Side-chain replacements in a minibinder against a sigma-70 domain protein

Our target is an RNA polymerase sigma-70 domain-containing protein: MSAVFVTLKLPLPLTDVLTKQLRDTMADIKSHERRVLNLATVTARMPRKDFIRSWEGNQPNLEWVEDALKRKQKWSSALREVKDQIIAEQQATIDIEKLTQLDLEELKEISRAMAYGEAKARKAKKEMVEANLRLVISIAKKYTNRGLQFLDLIQEGNIGLMKAVDKFEYRRGYKFSTYATC

We start from this minibinder: QKFIGSPNFKKLLLKQIKNNNKLGDGFSKVEKFNEKQADKLLKAFEEVDEEAEEKGESQEAVDKKLAKLIEEYYAAVGKKFKKMMKKMEKLQ

Co-folded model of the target and the binder:
Amino acid sequence: MSAVFVTLKLPLPLTDVLTKQLRDTMADIKSHERRVLNLATVTARMPRKDFIRSWEGNQPNLEWVEDALKRKQKWSSALREVKDQIIAEQQATIDIEKLTQLDLEELKEISRAMAYGEAKARKAKKEMVEANLRLVISIAKKYTNRGLQFLDLIQEGNIGLMKAVDKFEYRRGYKFSTYATC
Amino acid sequence: QKFIGSPNFKKLLLKQIKNNNKLGDGFSKVEKFNEKQADKLLKAFEEVDEEAEEKGESQEAVDKKLAKLIEEYYAAVGKKFKKMMKKMEKLQ
């Protein structure tokens, strides 16, 4: 079975081209941040707590390294050795801001807002499955010898409901998922 | 199709956020309705069984009543979902 079948059972809005491009952009920004974290804390041995405290809001701030160096700590010499690498990662984030014409905070806010509606739909779909499971268990427990026909009806009804959900999702953009499988 | 360099990128994102919020709210309302209908179904099963015992109804008659309740449950939930789909199609 291809990964497309797993995708069809999981978050639906993630197949939208616009949404995917935003997600990939945010992943790139996070990756640049992770590289700076590693350069500062692993390579230069800046304490992680010092990094986190000073880095907040400063990913696109090219003065951050020099401000950190002014503190004249044990790790300052090692931090200076990776300064240009840190600035290169920060510049990559700035280039993304220029390309999108959105600053980092706007991108983060938009990303969170986009994910909120998607997460709500996913949670509701999961809760539908769980509620039907509770219904099946309740009927099986109460109707031990008689319940098989009712369980079959519930199973068929649930399958029909999930097909309706899948058909609706197909209209929204799941054509790309089905097309990719073919 | 690359949207990131487009002058309309922010506008498209804001429209998608609005659509995602309405979609998420719609699914959430359907699920809450589904939970209510499932609880109602289980209660109705108890009532049918209690009445059948009191009146001495045949097993076949009781089973038909219970099956009809299951069908009505899925009809109600399906109707709620179709209503939500109609609202969402107007956003496109």

Every structure and binding outcome here is a computed prediction, with no measurement behind it.

1. We begin in the binder's opening loop, with Ile4 to Arg. The isoleucine rests against the target's Gln21 and Leu99. This mutant's predicted classification is affinity-neutral. The arginine keeps contact with Leu99, hydrogen-bonds through its backbone to Gln21, and reaches the target's Thr25 and Asp28 for a hydrogen bond and a salt bridge. Those polar links may only repay the cost of taking a flexible, charged side chain out of water. The starting design remains the incumbent, the best design so far, on which the next mutant is built.

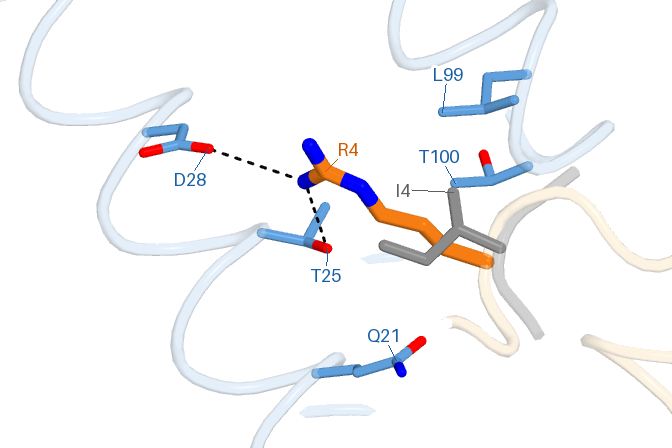
Binder Ile4 to Arg, with the old side chain in gray, the new one in orange, and target residues including Gln21, Thr25, Asp28 and Leu99 in blue. Dashes in these pictures mark polar contacts in a single prediction; the discussion ignores those that don't recur across predictions.

2. In the binder's first helix, we take Phe27 to Tyr. The phenylalanine sits against the target's Ala121, Val165 and Phe168. What this replacement does to predicted binding is strengthen it. The ring now lies against the target's Ala121, Lys125 and Val165, and there is a hydrogen bond to its Glu169. Tyrosine probably suits this spot because it keeps an aromatic surface while offering a hydroxyl to a nearby carboxylate. We carry Tyr27 forward.

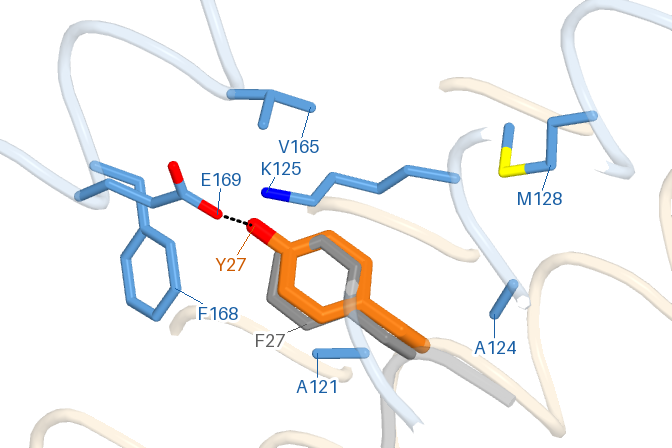
Binder Phe27 to Tyr, among target residues including Ala121, Lys125, Val165, Phe168 and Glu169.

3. One turn along the binder is Glu31 to Tyr. The glutamate touches the target's Ala124, Glu127 and Met128, putting two negative charges close together. The model suggests that this replacement leaves affinity about where it was. Tyrosine removes that like-charge pairing and meets the target's Glu127, Met128 and Ala131. Other contacts shift too, with binder Asn20 losing its hydrogen bond to the backbone of target Met114, so gains and losses may cancel. The incumbent keeps Glu31.

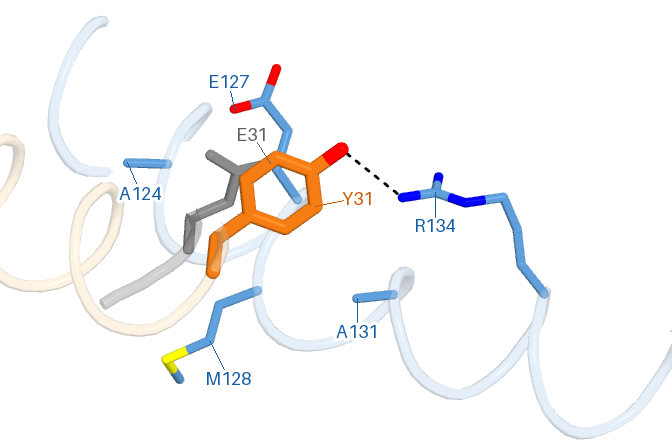
Binder Glu31 to Tyr, beside target Ala124, Glu127, Met128, Ala131 and Arg134.

4. Now consider the binder's Lys15 to Ser. The lysine only grazes target Tyr179. Predicted affinity for this mutant stays about the same. Serine makes similarly faint contact with target Phe176, so presumably neither side chain contributes much here. Lys15 stays.

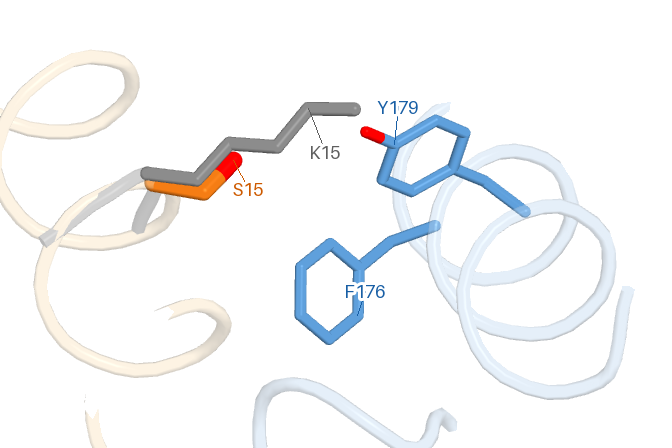
Binder Lys15 to Ser, with target Phe176 and Tyr179.

5. Farther down the binder's first helix is Glu46 to Ser. In the incumbent, the glutamate just brushes target Lys142. The computed classification is affinity-neutral. Serine hydrogen-bonds to that lysine, but water competes for both partners, which may leave little net benefit. We keep Glu46.

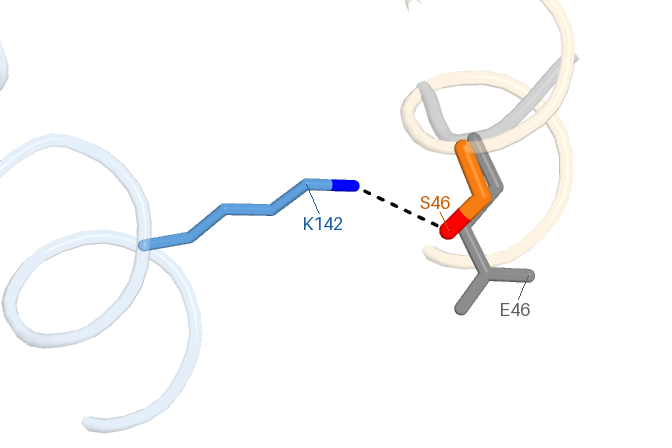
Binder Glu46 to Ser, next to target Lys142.

6. Next door on the binder, we have Phe45 to Leu. The ring lies against the target's Ile139 and Tyr143. What the replacement is predicted to do to binding is strengthen it. Leucine touches the same residues, so its partners alone don't explain the gain. Elsewhere, binder Leu13 picks up target Met114 and binder Leu23 picks up target Ala121, while some other contacts lapse. Perhaps the smaller hydrophobic side chain lets the helix settle more comfortably. Leu45 joins Tyr27 in the incumbent.

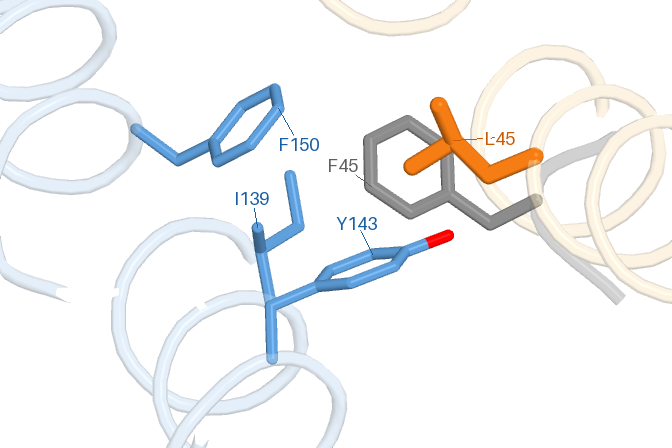
Binder Phe45 to Leu, with target Ile139, Tyr143 and Phe150.

7. We cross to the binder's second helix for Gln59 to Leu. The glutamine leans on target Arg146. The model suggests that this replacement leaves affinity lower than before. Leucine still touches Arg146, but among several shifts, binder Asp49 loses its salt bridge to that arginine and binder Ala38 loses contact with target Leu135. A plausible reading is that a nonpolar neighbor unsettles the polar network around Arg146. Gln59 stays.

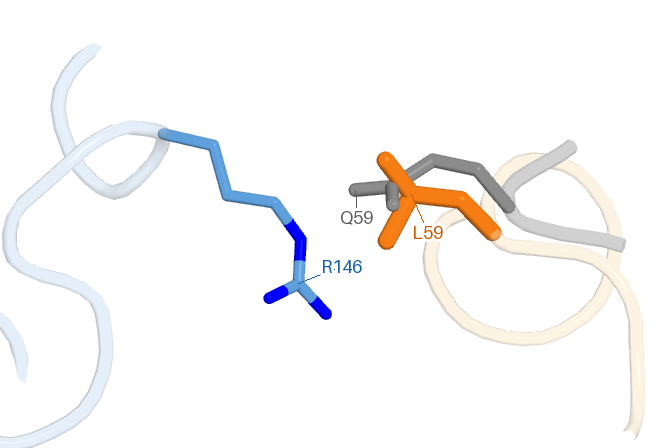
Binder Gln59 to Leu, beside target Arg146.

8. At the far end of that helix is Glu89 to Trp. The glutamate forms a salt bridge with target Arg171. Predicted affinity for this mutant is essentially unchanged. Tryptophan lies against the target's Arg171 and Lys175, and its backbone hydrogen-bonds to the lysine. This looks like an even trade of charge pairing for packing against long basic side chains. The incumbent keeps Glu89.

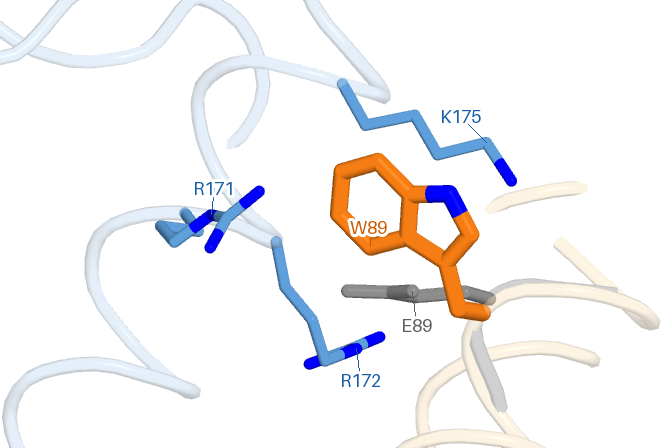
Binder Glu89 to Trp, with target Arg171, Arg172 and Lys175.

9. Back in the binder's first helix, take Asp49 to Glu. The aspartate touches and hydrogen-bonds to target Tyr143, and forms a salt bridge with target Arg146. The prediction classes this mutant as affinity-neutral. Glutamate, one carbon longer, keeps the salt bridge and gives up the tyrosine contacts. That suggests the charge pairing can sustain this position without them. We stay with Asp49.

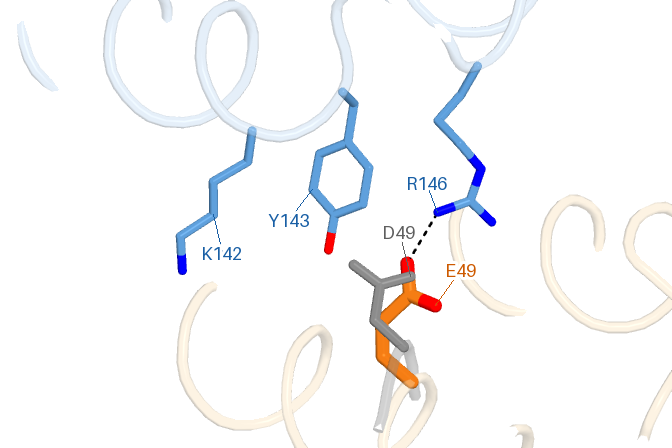
Binder Asp49 to Glu, near target Lys142, Tyr143 and Arg146.

10. The binder's Asp25 to Arg reverses a charge. The aspartate makes a salt bridge with target Lys120. What the reversal does to modelled binding is leave it much as it is. Arginine finds no lasting partner on the target. The salt bridge is apparently dispensable, and the flexible arginine can probably turn away from the lysine's positive charge. Asp25 remains.

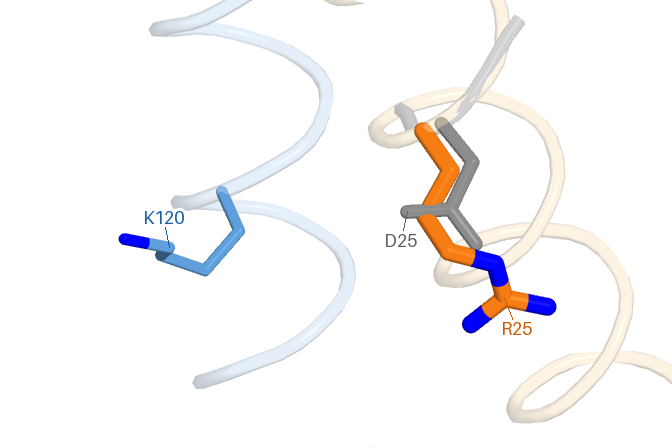
Binder Asp25 to Arg, with target Lys120.

11. We return to the binder's opening loop for Gly5 to Ala. The glycine hardly reaches target Leu99. The model suggests that affinity ends up about where it was. Alanine does rest against Leu99, and binder Gln16 gains hydrogen bonds to the target's Thr19 and the backbone of its Thr15, while binder Gln1 loses target Leu14. One methyl group may bury too little surface to matter. Gly5 stays.

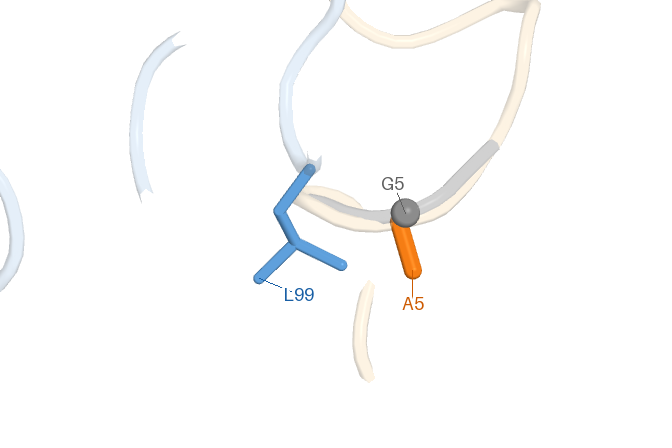
Binder Gly5 to Ala, beside target Leu99.

12. In the binder's second helix, Asp63 to Asn removes a charge and keeps the shape. The aspartate forms a salt bridge with target Arg146. Predicted affinity for this mutant stays roughly level. Asparagine hydrogen-bonds to the same arginine. A neutral polar partner seems to suffice, perhaps because binder Asp49 still supplies a negative charge. The incumbent keeps Asp63.

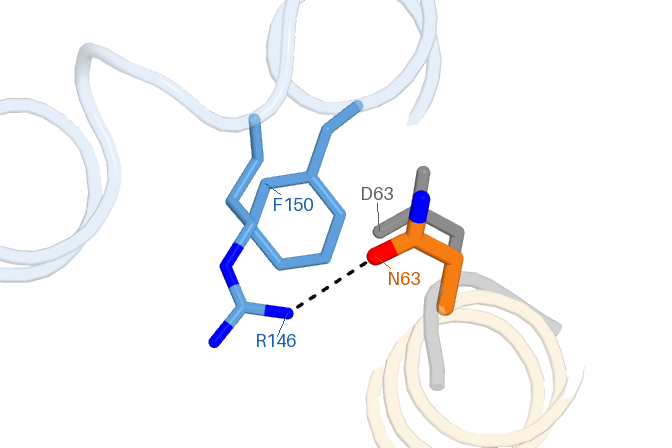
Binder Asp63 to Asn, with target Arg146 and Phe150.

13. Now we take the binder's Tyr27 to Ser. In the incumbent, the tyrosine contacts the target's Ala124, Lys125 and Met128 and hydrogen-bonds to its Glu169. The predicted classification is strongly affinity-reducing. Serine touches only target Ala121, and binder Val30 also loses its contact with Met128. Serine has a hydroxyl too, but the ring is probably needed both to fill this space and to carry that hydroxyl out to Glu169. That fits the predicted order of tyrosine over phenylalanine, with serine far below tyrosine. We keep Tyr27.

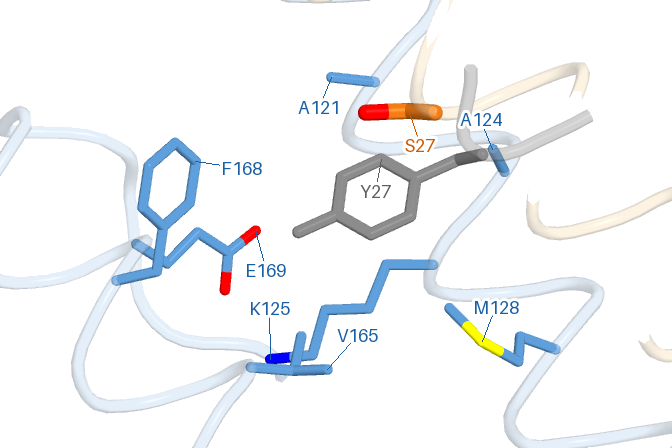
Binder Tyr27 to Ser, among target residues including Ala121, Ala124, Lys125, Met128 and Glu169.

14. Earlier in the same helix is Asn20 to Arg. The asparagine sits against target Gly117. What this replacement does to predicted binding is weaken it greatly. Arginine hydrogen-bonds to target Thr19, touches target Glu118 and Tyr174, and forms a salt bridge with that glutamate. Yet binder Leu13 loses target Met114, and binder Gln1 loses target Leu14. A spot facing a glycine may be too tight for so long a side chain, and accommodating it may cost more than the new bonds return. Asn20 stays.

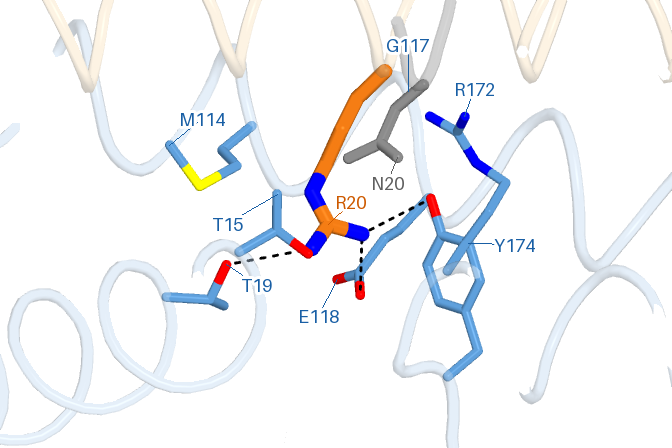
Binder Asn20 to Arg, among target residues including Thr19, Met114, Gly117, Glu118 and Tyr174.

15. On the binder's second helix, consider Ala67 to Ser. The alanine makes only glancing contact with the target's Phe150 and Leu153. The model suggests that this replacement leaves affinity much as before. Serine skims the same residues, so its hydroxyl is probably not buried enough to carry a penalty. The incumbent keeps Ala67.

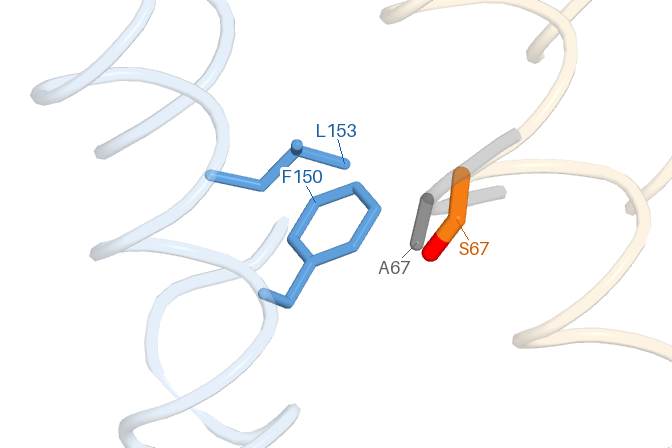
Binder Ala67 to Ser, with target Phe150 and Leu153.

16. Next is Asn19 to Tyr, in the binder's first helix. The asparagine has no consistent contact with the target. Predicted affinity for this mutant goes up. Tyrosine lies against target Arg172, and the binder's terminal Gln92 gains a hydrogen bond to that arginine's backbone and a contact with target Lys175. Aromatic rings pair well with arginine, and this one likely adds contact surface without sacrificing any, perhaps steadying the binder's tail as well. Tyr19 enters the incumbent.

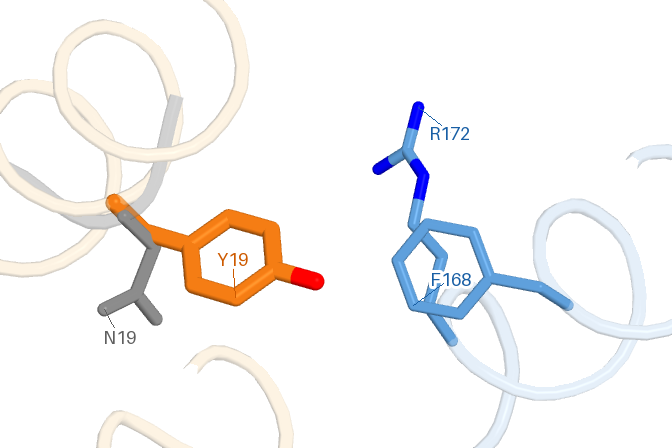
Binder Asn19 to Tyr, near target Phe168 and Arg172.

17. In the binder's second helix, we take Leu66 to Tyr. The leucine nestles against the target's Tyr143 and Phe150. This mutant's computed classification is affinity-neutral. Tyrosine keeps those partners and hydrogen-bonds to target Arg146. However, binder Asp63 loses its salt bridge to that arginine and binder Leu45 loses target Ile139, so the changes plausibly offset each other. Leu66 stays.

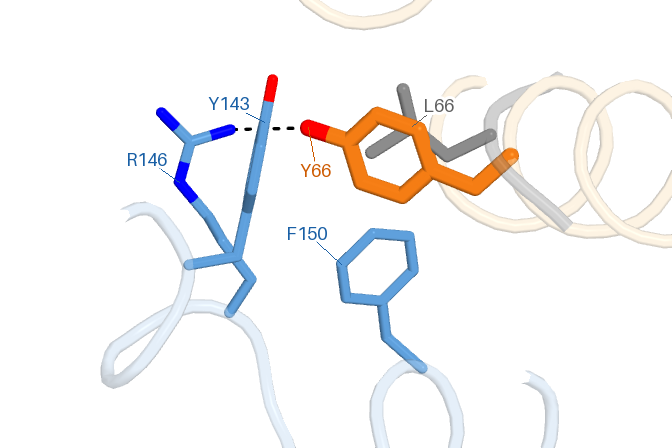
Binder Leu66 to Tyr, with target Tyr143, Arg146 and Phe150.

18. We turn to the binder's Gln16 to Leu. The glutamine touches the target's Thr15 and Met114. What this replacement is expected to do to binding is leave it about as it is. Leucine keeps those contacts and adds the target's Leu18 and Phe176, while binder Leu12 loses target Tyr179. The contacts don't clearly explain why the broader packing brings no gain. We keep Gln16.

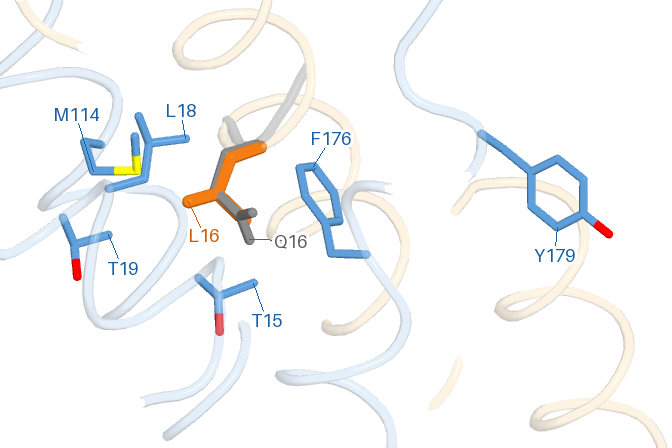
Binder Gln16 to Leu, among target residues including Thr15, Leu18, Met114, Phe176 and Tyr179.

The best design overall combines Phe27 to Tyr, Phe45 to Leu and Asn19 to Tyr. It is predicted to bind far better than the start, and its interface is modelled with confidence.

Here is its sequence: QKFIGSPNFKKLLLKQIKYNNKLGDGYSKVEKFNEKQADKLLKALEEVDEEAEEKGESQEAVDKKLAKLIEEYYAAVGKKFKKMMKKMEKLQ

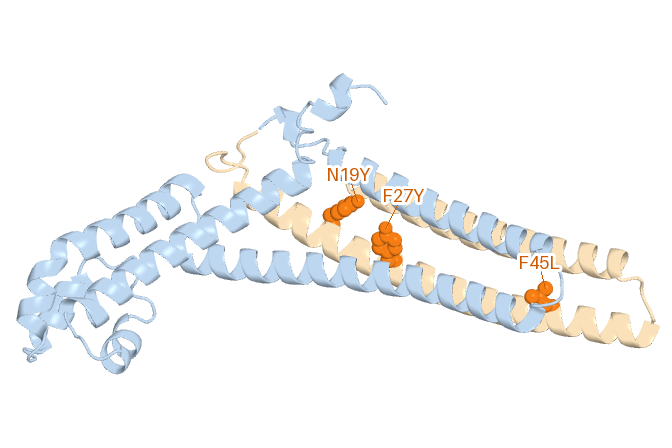
The whole final complex, with the target in pale blue, the binder in pale orange, and the binder's Tyr19, Tyr27 and Leu45 side chains as orange spheres.

So what does this target want from a binder? The modelled interface rests on extended hydrophobic contact. The binder's Phe3, Phe9, Leu13 and Ile17 cover the target surface around Leu18, Ile110 and Met114. Its Leu66, Ile70 and Tyr74 meet the region of target Phe150 and Ile154, and its Phe81, Met85 and Met88 gather around target Phe168. Of these binder positions only 66 is varied, so their importance is inferred from the structure.

On that base, the predictions favor tyrosine at binder position 27, where it packs and reaches target Glu169. They favor leucine over phenylalanine at 45, against target Ile139 and Tyr143, and tyrosine at 19, against target Arg172. They also favor a compact asparagine at 20 and polar company for target Arg146, including glutamine at binder position 59.

The predictions disfavor shrinking binder position 27 to serine, putting arginine at 20 and, less severely, putting leucine at 59. They are largely indifferent to the individual salt bridges from binder positions 25, 63 and 89. Extra contacts alone often leave predicted affinity unchanged, so we judge each replacement by what it displaces as well as by what it adds.